The target is rat diazepam-binding inhibitor-like 5: MSQVEFEMACASLKQLKGPLSDQEKLLVYSFYKQATQGDCNIPVPPATDVKAKAKWEAWMVNKGMSKMDAMRIYIAKVEELKKNETC

The starting binder is a nanobody, numbered sequentially along its chain: QVQLQESGGGLVQPGGSLRLSCAASGFIVGLYRLSWVRQAPGEGREWVSDIRWITGTTFYADSVKGRFTIARDNVKNTLYLLMDSLKSDDTAVYYCARARLATGRGLSDYDHWGQGTQVTVSS

The two are predicted to dock like this:
């Protein structure tokens, strides 16, 4: 049930018409990585790679969260984004 | 620079109401749980309420259920605590604190604290 809802949320996110802010992209990325890969398991990127560092840090914040909880939060965020576009 | 700044405290009579605010800046608030934690004179810190920011899921200590309402404003990155039916036992310094979602409510689970705002309930 949650896996199917998660996959539907992923597909829905690709269909959004408006651009996501950098913070929203990092939020979505963090919960997506936690849901699919679990805890952050790669070394910190070089500080000179600003985007990679930001993505790594966002993923690292969710360390310890179960994959199931990460999926639920991801689904909730995608639903919020879809609602914000109805206007 | 992570910052949490509380405001809205004051002196109020029993049965009165107050709204506390906590302005959050310097971090992606949606990755965190933000909590209100209070400390009465001579007491330890007591968890009051928190919200999982991104989902809006709220939690309350039994001592405040039905009287306090936690809320968030995603646009202003501001946490609120609406306090109704205040009692003298609610007198405390109220702190805003953040924790990673996968942590508990122990003092060591919070990695940033505001300076606090004083709430005094007296006749």
């Amino acid at each position: 049930m949650s896996q199917v809802e998660f996959e539907m949320a992923c597909a829905s996110l690709k269909q959004l018409k408006g651009p996501l802010s950098d913070q929203e992209k990092l939020l979505v990325y963090s919960f997506y990585k936690q849901a699919t890969q679990g805890d952050c398991n790669i070394p910190v990127p070089p500080a000179t790679d600003v985007k990679a560092k930001a993505k790594w840090e966002a993923w690292m914040v969710n360390k310890g969260m179960s994959k199931m909880d990460a999926m639920r939060i991801y689904i909730a965020k995608v639903e919020e984004l879809k609602k914000n576009e109805t206007c | 620079q992570v910052q949490l700044q509380e405001s809205g405290g004051g002196l109020v009579q029993p049965g009165g109401s107050l709204r506390l605010s906590c302005a959050a800046s310097g971090f992606i608030v949606g990755l965190y749980r933000l909590s209100w934690v209070r400390q009465a004179p001579g007491e330890g810190r007591e968890w009051v309420s928190d919200i999982r920011w991104i989902t809006g899921t709220t939690f309350y200590a039994d001592s405040v259920k039905g009287r306090f309402t936690i809320a968030r404003d995603n646009v202003k990155n501001t946490l609120y605590l609406l306090m109704d039916s205040l009692k003298s036992d609610d007198t405390a310094v109220y702190y805003c604190a953040r924790a990673r979602l996968a942590t508990g409510r122990g003092l060591s689970d919070y990695d940033h604290w505001g300076q606090g705002t004083q709430v005094t309930v007296s006749s």

All structures and outcomes described here are predictions from a model, and none has been checked by experiment.

## Trial 1: I28T, L31A and L101N

The substitutions I28T, L31A and L101N alter the starting design, which serves as the first reference. In CDR1, Ile28 lies against target Gln23, Leu26 and Leu27, and Leu31 against target Leu27, Phe31, Ala58 and Val61. In CDR3, Leu101 meets target Phe31 and Met65.

The calculation strongly disfavors the combination. The binder adopts a different pose, with Thr28 touching target Ala76 and Lys77 and hydrogen bonding to Glu80 and the Ala76 backbone. Ala31 retains only target Leu27 and Phe31, and Asn101 has no stable partner. The new polar contacts apparently cannot replace the lost nonpolar packing, although no single substitution can be blamed.

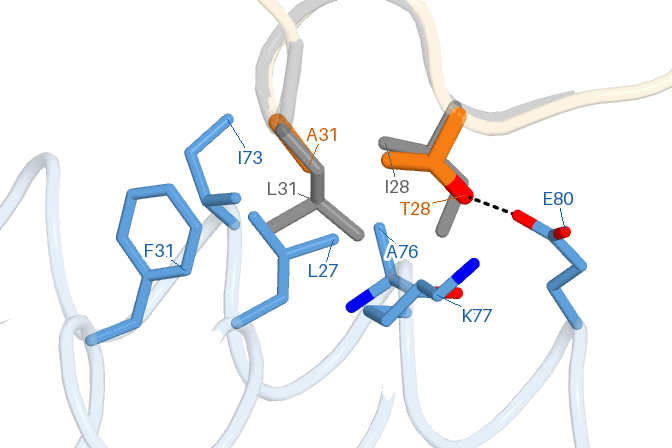
I28T and L31A near target Leu27, Phe31, Ala76, Lys77 and Glu80, with the old binder laid onto the new pose, old side chains in gray, new ones in orange and target residues in blue. These views use one predicted model apiece and draw its polar contacts as dashes; the text follows the consensus of the predictions, so the two can differ.

## Trial 2: I54Q

I54Q places an amide in CDR2, where Ile54 rests on target Leu27, Ile73 and Lys77. The substitution is favored, and this design becomes the reference. Gln54 keeps those neighbors and adds a hydrogen bond to target Glu80, while binder Arg52 loses its packing against target Ile73. The gain plausibly comes from reaching a polar partner while still covering the nonpolar surface.

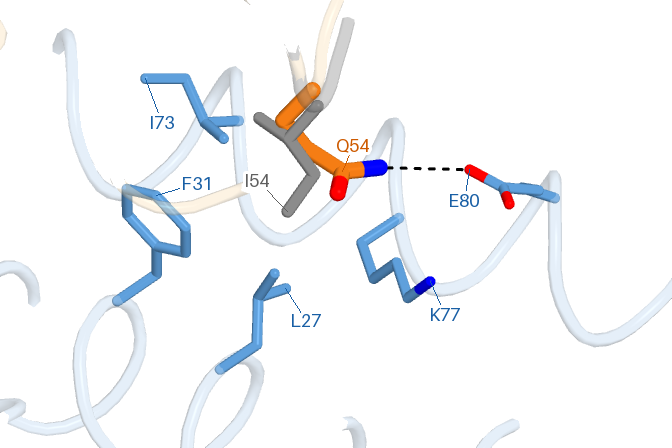
I54Q among target Leu27, Phe31, Ile73, Lys77 and Glu80.

## Trial 3: L101P

L101P replaces the CDR3 leucine that contacts target Phe31 and Met65. It is strongly disfavored, and the model cannot place the binder with confidence. Proline has less reach than leucine and constrains the backbone, so both packing and loop shape may suffer.

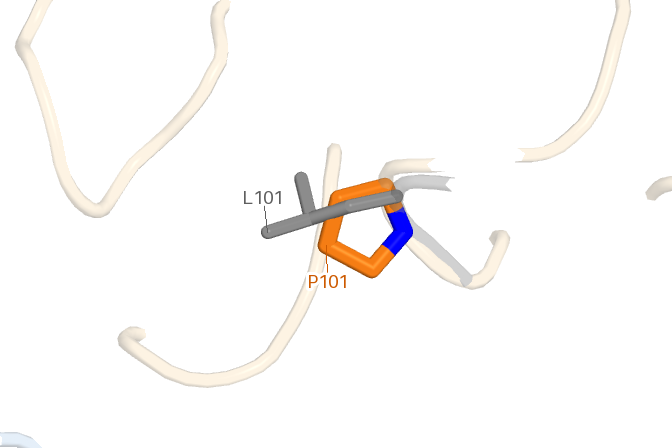
L101P, with the old binder laid onto the new pose and no target residue near enough to draw.

## Trial 4: L101V

L101V puts a shorter aliphatic side chain in place of the same leucine, beside target Phe31 and Met65. The calculation disfavors it, and Leu101 stays. Val101 still meets Met65 but loses Phe31, suggesting that the position needs enough length to span both target residues.

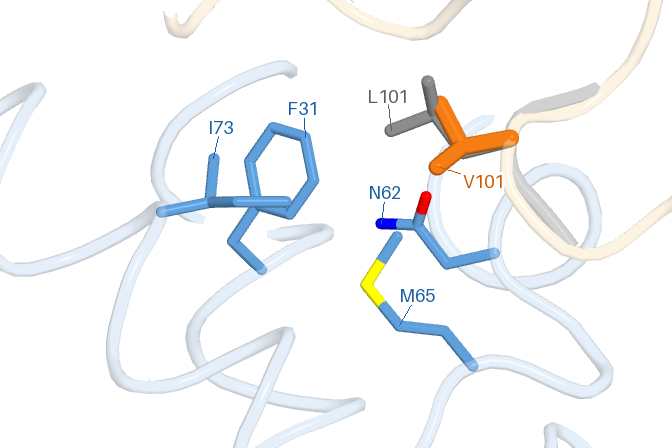
L101V with target Phe31, Asn62, Met65 and Ile73.

## Trial 5: R52K

In CDR2, Arg52 forms a salt bridge with target Asp69, and R52K changes the group that carries the positive charge. Lysine is disfavored here. It makes no persistent target contact, perhaps because it lacks the reach and broad hydrogen-bonding edge of arginine.

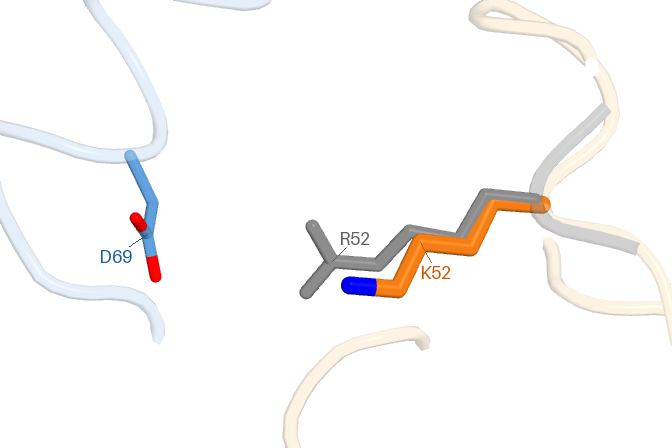
R52K and target Asp69.

## Trial 6: T55I

T55I exchanges a CDR2 threonine, which leans on target Ile73, for isoleucine. The calculation slightly favors the substitution, and it joins Gln54 in the reference. Ile55 touches the same target residue. A wholly nonpolar side chain may suit that neighbor a little better than one bearing a hydroxyl.

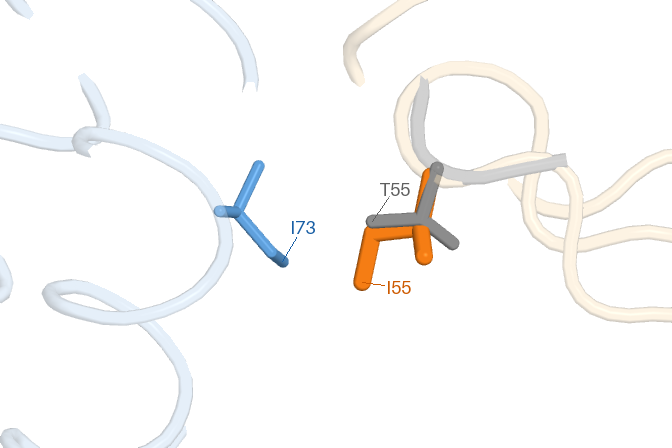
T55I beside target Ile73.

## Trial 7: G30E

G30E adds an acidic side chain in CDR1, where Gly30 only grazes target Leu27 and Phe31. This design is strongly disfavored. Glu30 contacts target Leu27 and forms a salt bridge with Lys77, but also approaches the target's negatively charged Glu80.

Binder Ala102 gains contact with target Met65, whereas Ile28 loses target Leu27, and Leu31 loses target Ala58 and Val61. In this sequence context, charge repulsion and disturbed CDR1 packing seem to outweigh the salt bridge.

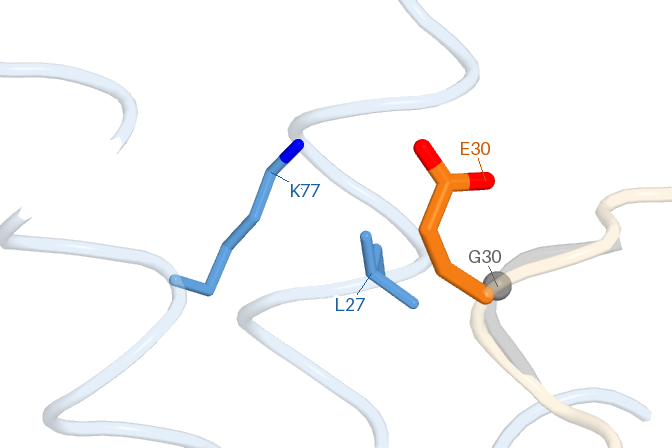
G30E with target Leu27 and Lys77.

## Trial 8: Y32M

Tyr32 of CDR1 sits against target Val61, and Y32M trades its ring for a flexible chain. The calculation strongly disfavors the trade. Met32 hardly reaches Val61, binder Arg100 loses its hydrogen bond to that residue's backbone, and Gln54 disengages from target Lys77 and Glu80. Gains elsewhere, including a salt bridge from Arg52 to target Asp69, do not compensate. The broad, rigid ring probably helps seat the surrounding loops.

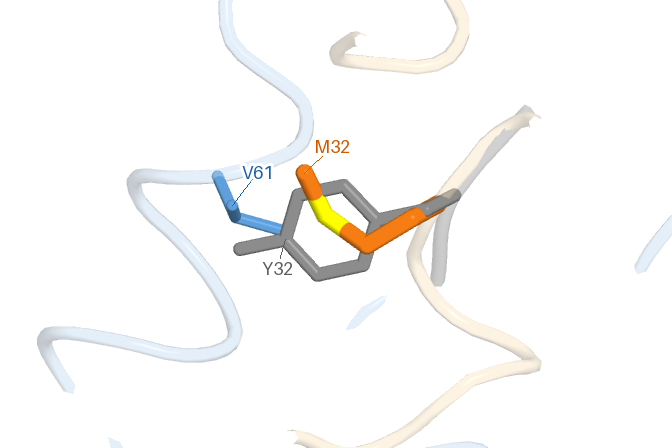
Y32M next to target Val61.

## Trial 9: T57I

T57I changes a CDR2 threonine that has no lasting contact with the target. The calculation is essentially indifferent, and the reference keeps Thr57. Ile57 also finds no partner, and packing elsewhere shows both gains and losses. Added nonpolar surface appears to offer little where it does not meet the target.

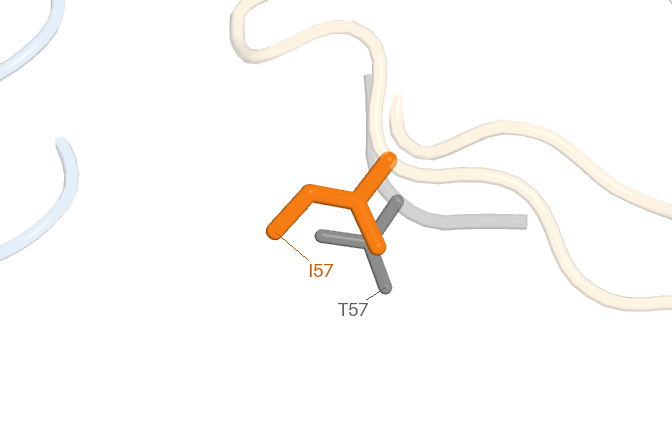
T57I, with no target residue near enough to draw.

## Trial 10: I28T

I28T is now made alone, at the CDR1 isoleucine that covers target Gln23, Leu26 and Leu27. It is strongly disfavored. Thr28 merely brushes Gln23 and Leu27. Although Ala102 gains target Met65, Leu31 loses target Val61, and Arg100 loses its hydrogen bonds to the target backbone at Val61 and Lys63. Isoleucine's nonpolar bulk thus seems to steady contacts well beyond its own.

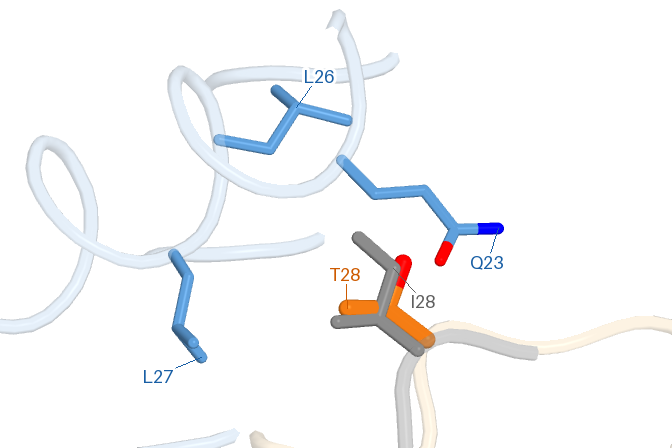
I28T facing target Gln23, Leu26 and Leu27.

## Trial 11: I28V, I55F and L101Y

I28V, I55F and L101Y resize a side chain in each CDR. In the reference, Ile28 contacts target Gln23, Leu26 and Leu27, Ile55 contacts target Ile73, and Leu101 contacts target Phe31 and Met65.

Together they are strongly disfavored by the calculation. Phe55 adds target Arg72 and Tyr101 adds target Ile73, but Val28 keeps only Gln23. Leu31 also loses target Val61, and Gln54 loses target Leu27. Weaker CDR1 packing or displacement by the larger rings could be responsible, and the trial cannot separate them.

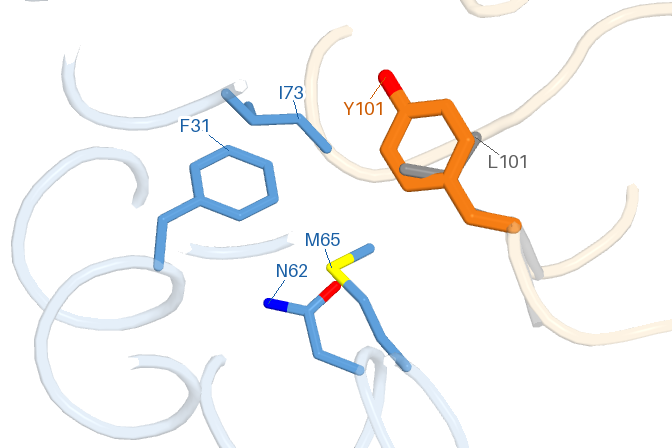
L101Y with target Phe31, Asn62, Met65 and Ile73.

## Trial 12: G30E, Q54I and T103V

This trial combines G30E, Q54I and T103V. Gly30 skims target Leu27 and Phe31, while Gln54 lies on target Leu27, Ile73 and Lys77 and hydrogen bonds to Glu80. Thr103 of CDR3 has no regular target partner.

The calculation slightly favors the set, which becomes the reference. Glu30 again touches target Leu27 and pairs with Lys77 near Glu80, but this time binder Ile28 and Leu31 keep their contacts. Ile54 meets target Phe31, Ile73 and Lys77, Ala102 gains target Met65, and Val103 makes no stable contact.

Since G30E alone is strongly disfavored, its effect depends on one or both companions. Isoleucine at 54 may accommodate Glu30 better around target Lys77, although an indirect role for Val103 cannot be excluded.

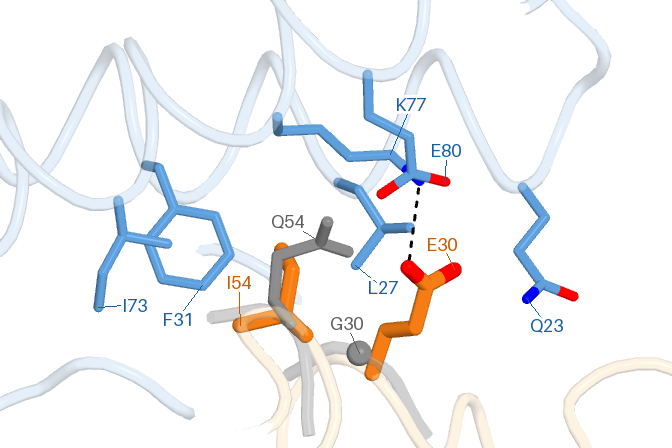
Q54I and G30E among target Gln23, Leu27, Phe31, Ile73, Lys77 and Glu80.

## Trial 13: L31Y

L31Y introduces an aromatic ring where binder Leu31 nestles among target Leu27, Phe31, Ala58 and Val61. The substitution is strongly disfavored. Tyr31 exchanges target Phe31 for Ser30, Ile28 loses target Leu26 and Leu27, and Glu30 gives up its salt bridge while gaining a hydrogen bond to target Gln23. Ile55 picks up target Ile73 and Ala76. Tyrosine is probably too large to fit without shifting CDR1.

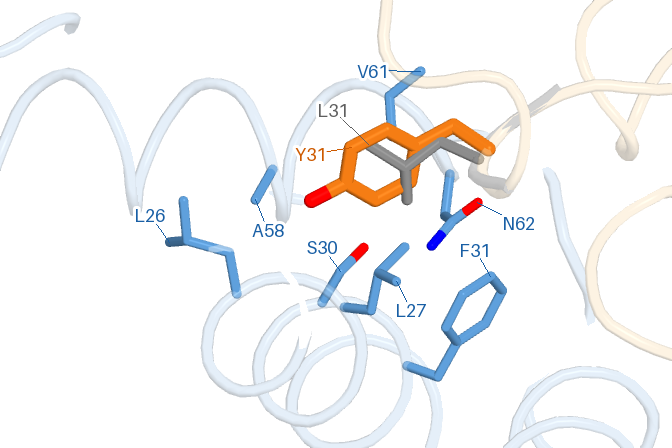
L31Y surrounded by target Leu27, Ser30, Phe31, Ala58 and Val61.

## Trial 14: R52W

R52W replaces binder Arg52, which in this reference only grazes target Ile73 and no longer pairs with Asp69. Neither residue is clearly favored, so arginine stays. Trp52 and Ile55 settle against target Ile73, and Ile54 gains target Leu27 as Ile28 loses it. With no salt bridge to forfeit, replacing arginine may cost less than it does in trial 5.

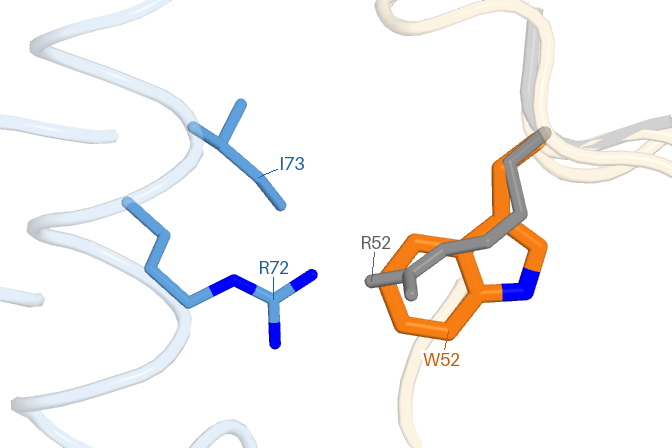
R52W beside target Arg72 and Ile73.

## Trial 15: A102P

Ala102 of CDR3 lies against the target loop at Gly64 and Met65, and A102P converts it to proline. The calculation strongly disfavors this design and yields no reliable pose. There are no contacts to interpret, but proline may prevent the backbone shape needed for a close approach.

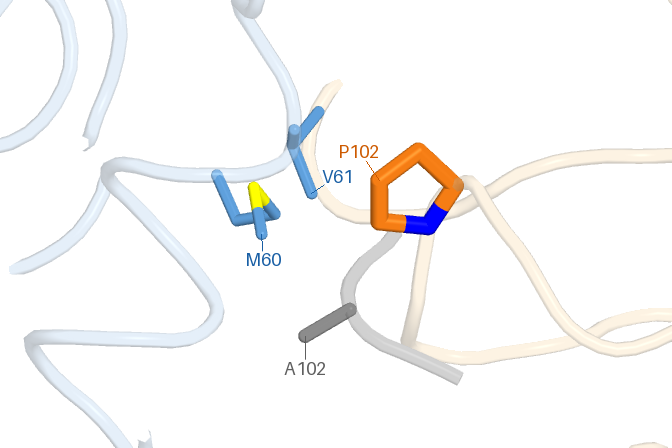
A102P near target Met60 and Val61, with the old binder laid onto the new pose.

## Trial 16: Y32V

Y32V substitutes a small branched side chain for the CDR1 tyrosine resting on target Val61. Valine is strongly disfavored, and the binder's placement becomes uncertain. Taken with Y32M, this suggests that nonpolar character alone cannot stand in for tyrosine's size and shape.

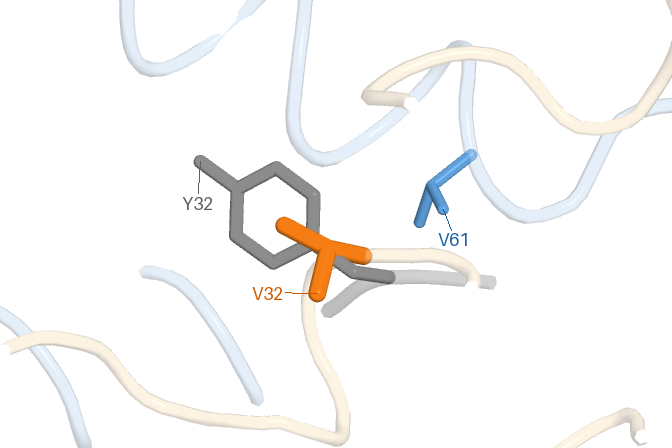
Y32V near target Val61, with the old binder laid onto the new pose.

## The final design

The best design overall is the reference established in trial 12: QVQLQESGGGLVQPGGSLRLSCAASGFIVELYRLSWVRQAPGEGREWVSDIRWIIGTTFYADSVKGRFTIARDNVKNTLYLLMDSLKSDDTAVYYCARARLAVGRGLSDYDHWGQGTQVTVSS

It differs from the start by G30E, T55I and T103V, with position 54 restored to isoleucine. The calculation strongly favors it over the starting nanobody and predicts its interface with confidence.

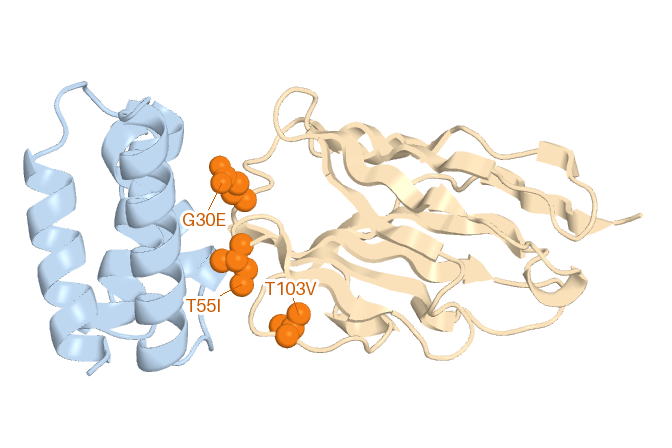
The whole final complex, with the target in pale blue, the binder in pale orange and side chains that differ from the start as orange spheres.

## What the target asks of a binder

The predictions favor closely fitted packing on the target surface formed by Leu26, Leu27, Phe31, Ala58, Val61 and Met65. On the binder, this means isoleucine at 28, leucine at 31, a tyrosine ring at 32, and a leucine at 101 long enough to span target Phe31 and Met65. Ala102 lies close to the target loop, and Arg100, which no trial varies, hydrogen bonds to the target backbone at Val61 and Lys63.

Preferences along the target helix bearing Ile73, Lys77 and Glu80 depend more on context. Binder Gln54 is favored alongside Gly30, whereas Glu30 is favored only in company with Ile54 and Val103. Isoleucine at 55 helps slightly, 57 accepts threonine or isoleucine, and 52 prefers arginine to lysine when it reaches target Asp69 but tolerates tryptophan when it does not.

The calculation argues against proline at 101 or 102, smaller side chains at 28, 32 or 101, and a bulky ring at 31. New hydrogen bonds and salt bridges are favored here only in designs that preserve the central nonpolar packing.